The target is a DUF559 domain-containing protein from Bacillota.

Target sequence: MGWHEAIEDGITIGKDSRDSNCYYPPCHICATPVYSWTYSRGVKYTCKDCRAEVVRQAREEGEVISTDKKQMKLENSIKRISKITDIEHYKDAIRLVEESLNKTGWYQSTEEIMVALELIRCNVKAFHQVKIFDYSVDFILPERKVALEIDGKIYHGKDRQKYESIRDEVITNKLGEGWEMIRITTDNINKNVTKLIPGINAVLKSRKLQRG

Starting minibinder sequence: SLRALIEALAENPELAEAHADALKRAIRESKDDELSFVYNPPQKVLIASLRAYEEVEKEEEAERRRSQ

Predicted complex (target, then binder):
């Protein structure tokens, strides 16, 4: 396949271990000979080093695009909070969130950022995207002994409710005595994120009264 | 600062248990800090931090009872 074309194009032809023709067309980037079983004029042959560089450049471009998406989510969080309350109260919180932009486990949604900004504004210490066994918990609030989850849905089927009940028990058992799992919906965050800490405190009080 | 200590321990998670007293001191001092920090530390650092938070809570509760 392609022997006549290789001859016409001046491509080096060799023999493999089975005495079959093989070809050494130049890399289309650096001209280094590239081993090939076949030769076709329409094919862009790429050496190993140039292929690695193309992959590296594609990853680097993907990282730039990811950074732009993260900045957009931060800007959207600021816009949403500005509709709820005075954004000046979040000035230091915004700086801290932006400074962490390149850290592993950065926020995955606008609502996660809104919660993080509110936690910082209220001076509530938190760990973000904590792995407990195979589960990932959005926030851990050690001062309140709360595992905080952001939920995009209000309605759950029986199978999902059972799964979440088992997951919640496993997580709180690992965290220890007095720990509570609390879920907040994206709708409630977007409506008024400033109710986050008062809402958590109210849930903790209610559950303590139910148990006592 | 508590953030700086946690970030330093994340570079060497094996040292987390050895720095339990530093974590407790940083937690007590962080109460005067206006800024909260959200951070995803390695598991050993997380466990040591949560233990330090529990110990500080117990120590502060004991101090309050002696003051009453």
């Amino acid at each position: 396949m392609g022997w006549h074309e290789a001859i016409e194009d001046g491509i080096t032809i060799g023999k493999d271990s089975r005495d079959s023709n093989c070809y050494y067309p130049p890399c289309h980037i650096c001209a280094t000979p590239v081993y090939s079983w076949t030769y076709s004029r329409g094919v862009k042959y790429t050496c190993k080093d140039c292929r690695a560089e193309v992959v590296r450049q594609a990853r680097e471009e993907g990282e730039v695009i990811s950074t732009d998406k993260k900045q957009m989510k931060l800007e959207n969080s600021i816009k949403r909070i500005s509709k709820i309350t005075d954004i000046e109260h979040y000035k230091d919180a915004i700086r801290l969130v932006e400074e962490s932009l390149n850290k592993t486990g950065w926020y995955q949604s606008t609502e996660e950022i809104m919660v993080a900004l509110e936690l910082i504004r209220c001076n509530v210490k938190a760990f973000h995207q904590v792995k407990i066994f195979d589960y990932s918990v959005d926030f851990i609030l050690p001062e309140r002994k709360v595992a905080l989850e952001i939920d995009g849905k209000i309605y759950h089927g029986k199978d999902r409710q059972k799964y979440e009940s088992i997951r919640d028990e496993v997580i709180t058992n690992k965290l220890g005595e007095g720990w509570e799992m609390i879920r907040i919906t994206t709708d409630n965050i977007n409506k008024n994120v400033t109710k986050l800490i008062p809402g958590i405190n109210a849930v903790l009080k209610s559950r303590k009264l139910q148990r006592g | 600062s508590l953030r700086a200590l946690i970030e330093a321990l994340a570079e060497n998670p094996e040292l987390a248990e050895a720095h339990a007293d530093a974590l407790k001191r940083a937690i007590r001092e962080s109460k005067d800090d206006e800024l909260s920090f959200v951070y995803n530390p390695p598991q050993k650092v997380l466990i040591a931090s949560l233990r330090a938070y529990e110990e500080v809570e117990k120590e502060e509760e004991a101090e309050r009872r002696r003051s009453q």

All structures and binding effects described here are computed, not measured.

## Variant 1: Y39->K/P41->L

In the starting design, the first parent, binder strand residue Y39 shares a backbone hydrogen bond with target H128, and loop residue P41 rests against target F127. In this model, the mutations appear to leave the binder far worse at binding the target.

Neither new residue holds a steady contact. The binder shifts, and its L35 and S36 lose contacts too. The end of the strand may help position its neighbours, though the two mutations' effects cannot be separated.

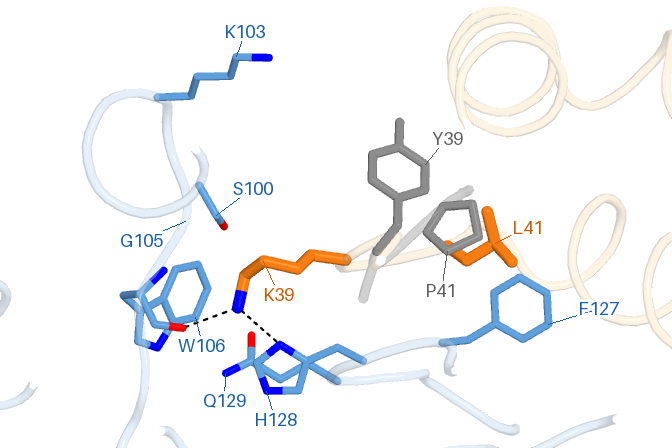
Y39->K/P41->L near target F127, H128 and Q129, with old side chains gray, new ones orange and target residues blue. Only one of the repeated predictions is pictured each time, with dashes for its possible hydrogen bonds; some don't hold up in repeat predictions, and the text doesn't count them.

## Variant 2: Y53->F/E57->Y

On the binder's third helix, Y53 lies against target P142, and E57 forms a salt bridge with target K145. With both mutations, the binder is predicted to bind much less strongly.

No reliable placement on the target emerges. Tyrosine cannot replace the negative charge that pairs with K145, which is a plausible cause, but E57->Y is not tested alone.

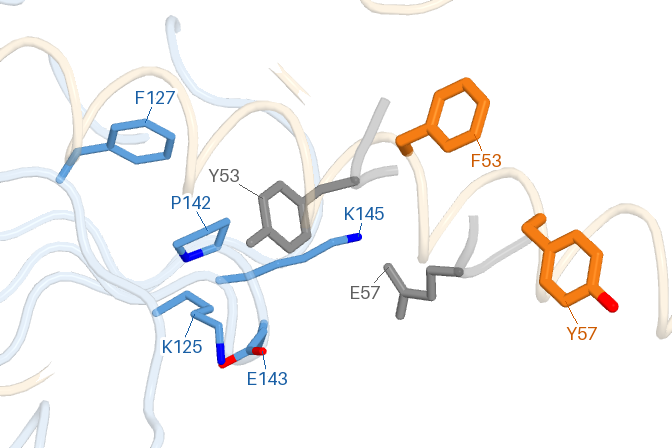
Y53->F/E57->Y overlaid on the parent's pose, near target F127, P142 and K145.

## Variant 3: L46->R/L50->F

Both leucines project from the third helix onto target F127, and L46 also meets target V130. Carrying these mutations, the binder is expected to bind far worse than the parent.

Its position becomes uncertain. Arginine brings a charge to a nonpolar contact, and phenylalanine is bulkier and stiffer than leucine, so either could disturb the fit.

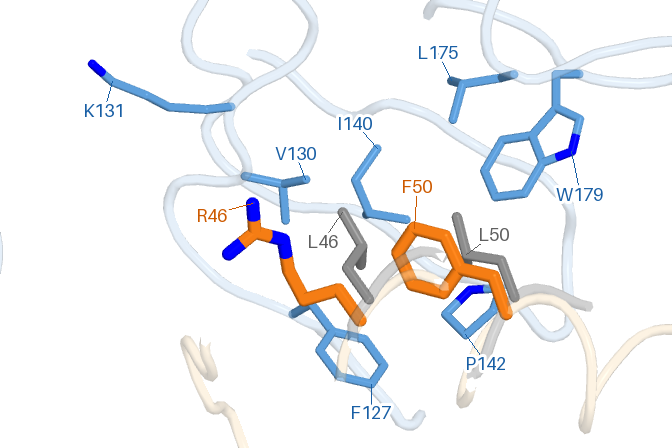
L46->R/L50->F with target F127, V130, I140 and P142.

## Variant 4: L35->N/V38->S/S49->V

Binder loop residue L35 contacts target D92 and L96. On the strand, V38 sits among target Y107, A116, H128 and F139, while S49 on the third helix meets target F127. Predicted binding after these mutations is worse than that of the parent.

V49 keeps the F127 contact, but N35 only grazes target I120, and S38 leaves the valine's pocket and brushes F127. New contacts from binder F37 and R51 accompany losses at S36. Replacing two hydrophobic side chains with polar ones probably forfeits favourable burial.

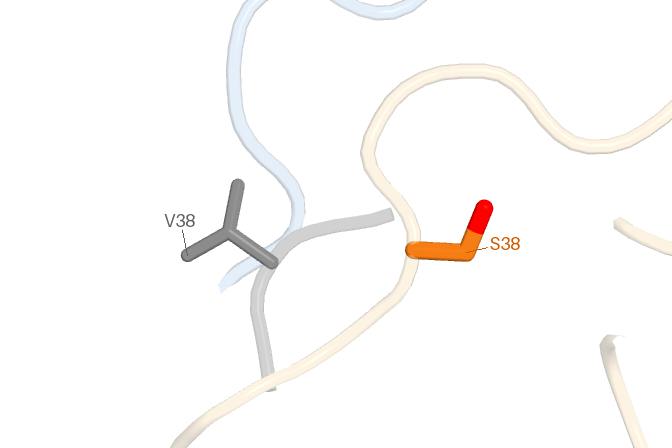
V38->S, with the parent overlaid on the new pose and no target residue near enough to draw.

## Variant 5: R25->E/Y39->L/Y53->F

R25, on the binder's second helix, has no lasting target contact. Y39 bonds through its backbone to target H128, and Y53 touches target P142. The computed effect on affinity is beneficial, and this variant becomes the parent.

F53 nestles among target K125, F127, P142 and E143. E25 still has no steady partner, L39 only skims H128, and binder V38 loses its H128 contact. Removing the hydroxyl may let the ring at 53 settle more closely, although no single mutation can be credited. Since Y53->F is tolerated here, suspicion in variant 2 falls more heavily on E57->Y.

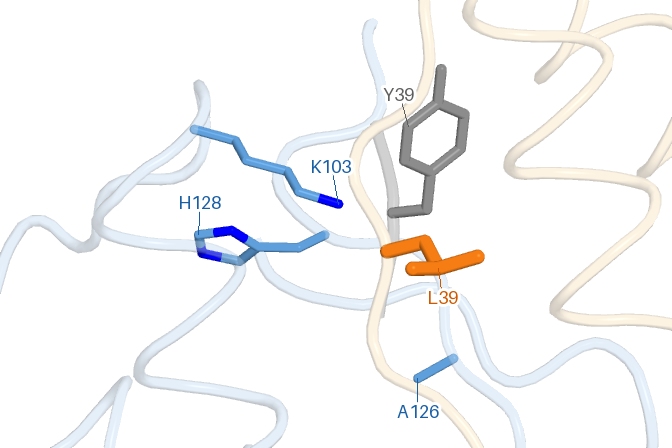
Y39->L with target K103, A126 and H128.

## Variant 6: S30->Q/F37->E

In the new parent, S30 on the second helix lightly touches target K125, and F37 on the strand grazes target I120 and A126. Should these mutations be made, recognition of the target is predicted to deteriorate sharply.

The model finds no dependable binding arrangement. Such light contacts do not readily explain the loss, though a carboxylate at 37 may be costly beside nonpolar target residues.

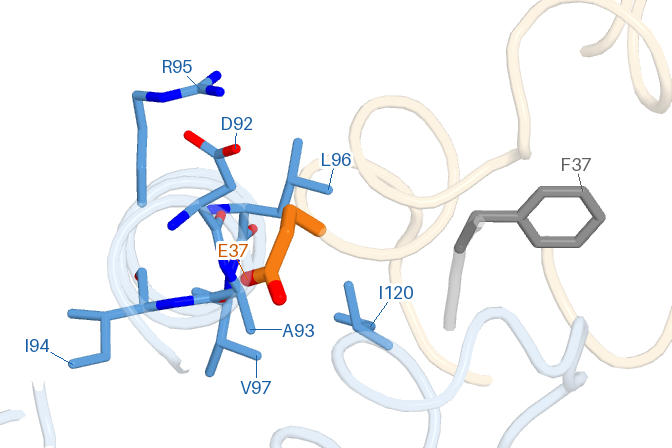
F37->E overlaid on the parent's pose, near target D92, L96 and I120.

## Variant 7: L2->E/E34->H

L2, on the binder's first helix, leans on target K125, and loop residue E34 just reaches target N123. In this model, the pair appears to make the binder much poorer at binding.

E2 forms a salt bridge with K125, while H34 stays in marginal contact with N123. The contacts leave the decline unexplained, but they show that a new ion pair does not guarantee a better design.

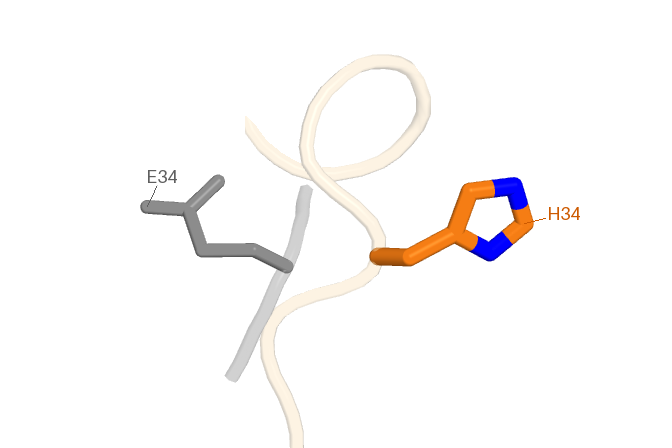
E34->H, with no target residue close enough to show.

## Variant 8: P41->I/L46->I

Binder P41 and L46 both lie against target F127, with L46 also touching target V130. If both become isoleucine, the binder is expected to bind far less strongly.

I46 retains both partners, but I41 has no stable contact. Binder L35 trades target L96 for K125, and binder R3 approaches the like charge of target K103. Proline's rigidity may help shape the loop, and isoleucine's branching may suit the helix less well than leucine's.

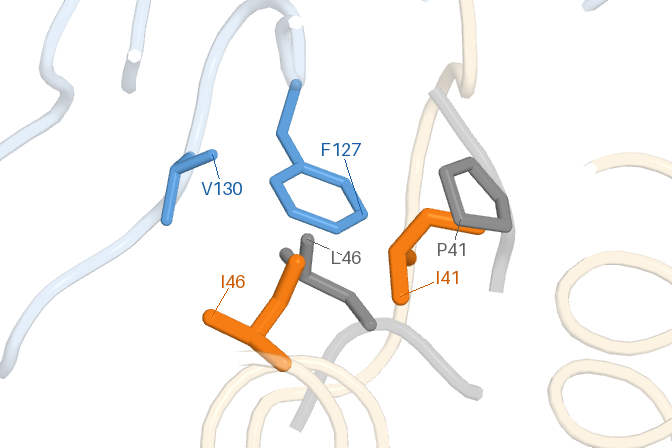
P41->I/L46->I with target F127 and V130.

## Variant 9: L35->Q/F53->W/E54->T

Binder L35 contacts target L96 and I120, and F53 occupies the site formed by target K125, F127, P142 and E143. Its helix neighbour E54 has no steady partner. Carrying all three mutations, the binder is predicted to bind far worse than the parent.

No trustworthy pose results. Glutamine may weaken the loop's hydrophobic contact, and tryptophan may be too large for the site at 53.

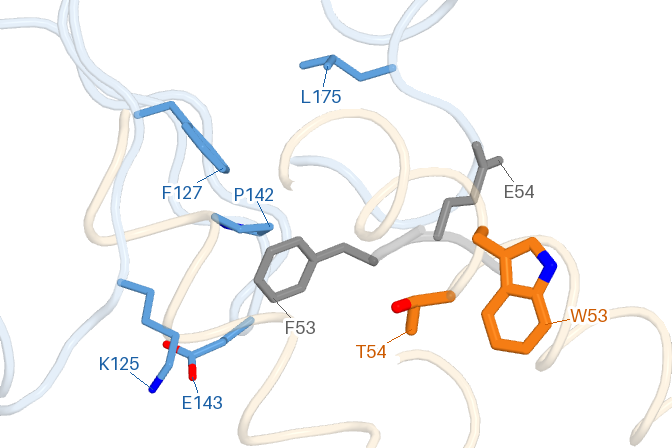
F53->W/E54->T overlaid on the parent's pose, near target K125, F127, P142 and E143.

## Variant 10: S36->I/F53->M

Binder loop residue S36 lightly touches target N123, V124 and K125, while F53 sits in its site beside target P142. Modelled binding after these mutations is much worse than that of the parent.

I36 lies against K125 and forms a backbone hydrogen bond with target A126, and binder K31 and F37 gain contacts. M53, however, keeps only target F127 and P142, and binder S49 and L50 release F127. The gains around the loop seem to come at the expense of the third helix.

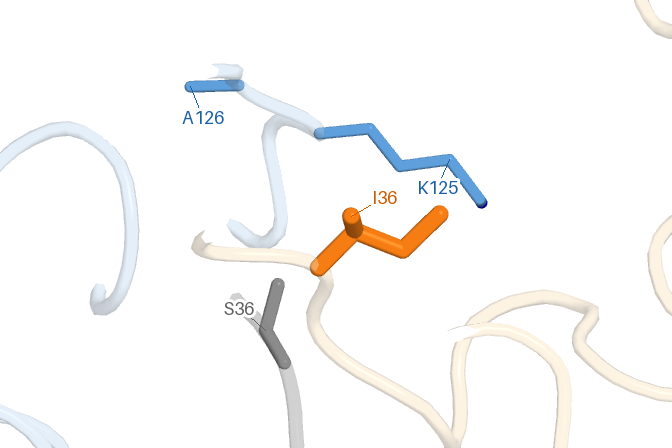
S36->I near target K125 and A126, with the parent overlaid on the new pose.

## Variant 11: I6->T/F53->Q

Binder I6, from the first helix, and F53, from the third, both press against target F127. The expected effect on affinity is strongly detrimental.

The binder can no longer be placed with confidence. Both replacements are smaller and more polar, so they probably cover the target's aromatic ring less well.

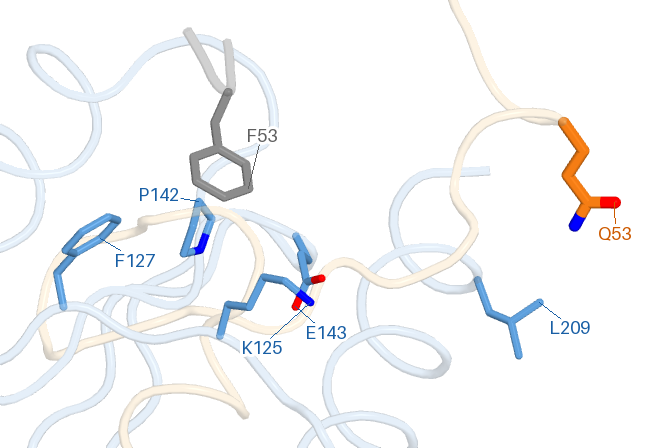
F53->Q overlaid on the parent's pose, near target K125, F127, P142 and E143.

## Variant 12: S36->D/F37->I/L50->Y

Binder S36 skims target N123 to K125, F37 grazes target I120 and A126, and L50 rests on target F127. Should these mutations be made, computed recognition of the target deteriorates greatly.

I37 fits among target residues including A116, L119, I120 and F139, and D36 brushes target L96 and I120. Y50 contacts target L175 and W179 instead of F127. Binder E54 gains target K145, while L35 loses L96. The interface appears rearranged, and the new packing may not repay the displaced contacts or a charge near nonpolar residues.

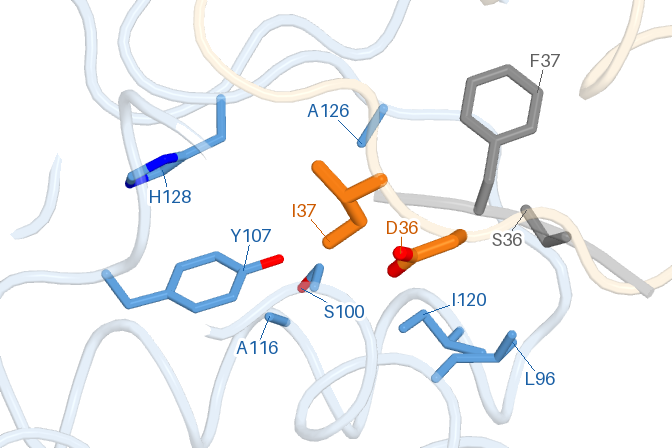
S36->D/F37->I with target L96, A116, I120, A126 and H128.

## Variant 13: E34->D/L46->E

Binder E34 makes slight contact with target N123, and L46 lies against target F127 and V130. In this model, the mutations appear to leave the binder far worse at binding.

No credible complex is obtained. E34->D conserves charge, so the likelier cause is the carboxylate at 46, which would have to shed water to occupy a hydrophobic site. Variant 3, with the opposite charge there, fares similarly.

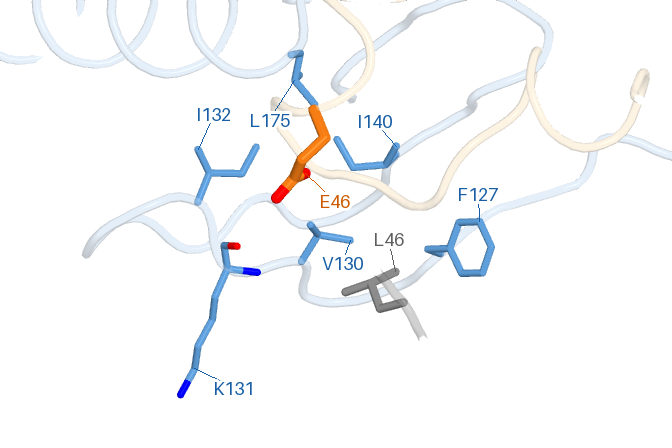
L46->E overlaid on the parent's pose, near target F127, V130 and I140.

## Variant 14: L2->H/P41->L/L46->A

Binder L2 touches target K125, P41 touches target F127, and L46 spans target F127 and V130. With these mutations, the binder is predicted to bind much less strongly.

H2 contacts F127, which binder I6 loses. L41 meets F127 and V130 and makes backbone hydrogen bonds with target Q129 and K131, while A46 scarcely reaches V130. Binder I47 and L50 also gain contacts. The additions apparently fail to offset the packing lost at 6 and 46.

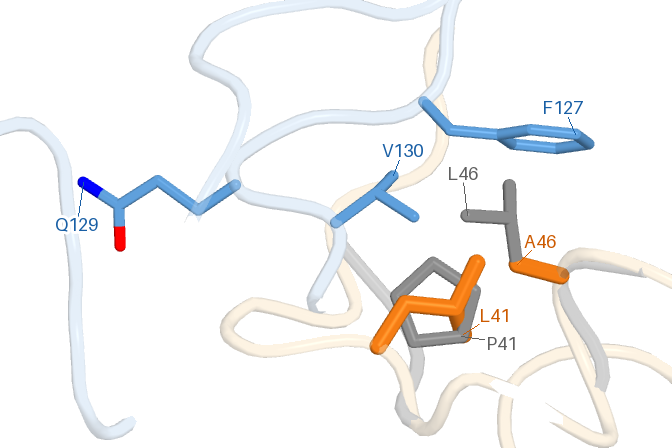
P41->L/L46->A near target F127, Q129 and V130, with the parent overlaid on the new pose.

## Variant 15: E34->K/E54->D

Binder E34 only brushes target N123, and E54 has no persistent contact. Carrying these mutations, the binder is predicted to bind better than the parent, and both are kept.

K34 still just reaches N123, but D54 forms a salt bridge with target K145. Binder R3 gains a salt bridge with target E99, and V38 regains target H128. The shorter aspartate may place its charge more suitably, although the charge reversal at 34 could also contribute.

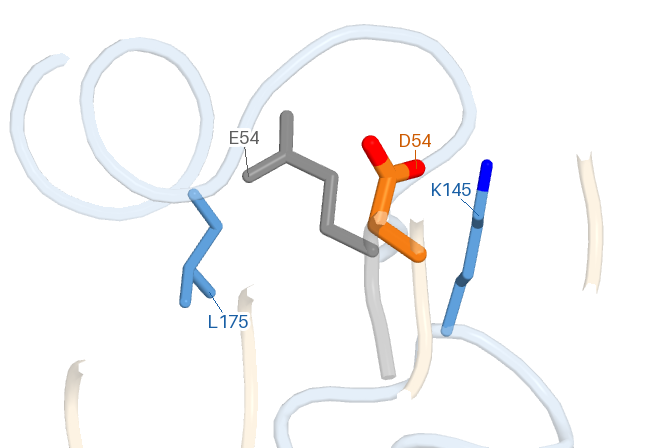
E54->D with target K145 and L175.

## The resulting design

Variant 15 is the best overall, carrying R25->E/E34->K/Y39->L/Y53->F/E54->D. Its predicted binding is far better than the starting design's, and its interface is modelled with confidence.

Final sequence: SLRALIEALAENPELAEAHADALKEAIRESKDDKLSFVLNPPQKVLIASLRAFDEVEKEEEAERRRSQ

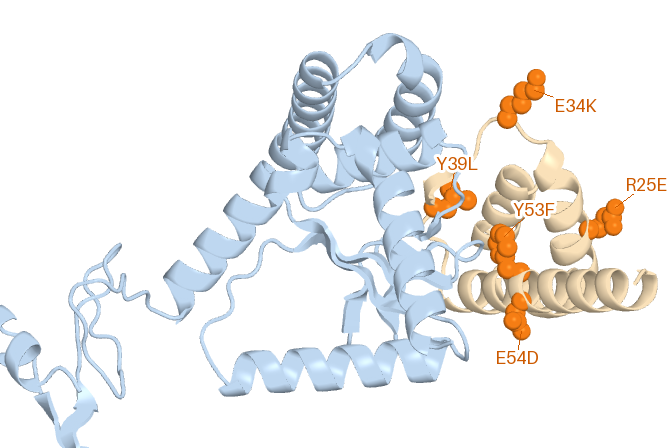
The final complex, with the target pale blue, the binder pale orange and side chains that differ from the start as orange spheres.

## What the target wants

The predictions favour a largely hydrophobic cover over target F127, supplied by binder I6, F37, P41, L46, S49, L50 and F53. The best combination has proline at 41, leucine at 46 and 50, and phenylalanine at 53. Alongside it, binder F37 and L39 pair through their backbones with the target strand at A126 and H128. Aliphatic side chains anchor this segment, L35 against target L96 and I120, and V38 among target A116, L119, I120 and F139. Between them, the small S36 hydrogen-bonds to target N123 and V124.

Charge is favoured around this core, with binder D54 and E57 facing target K145 and R3 facing target E99. The predictions disfavour charged or small residues at 46, polar ones at 6, 35, 37 and 38, aromatic ones at 50, and new contacts gained by disturbing the packing on F127. Because every variant combines mutations, these preferences for individual positions remain inferences.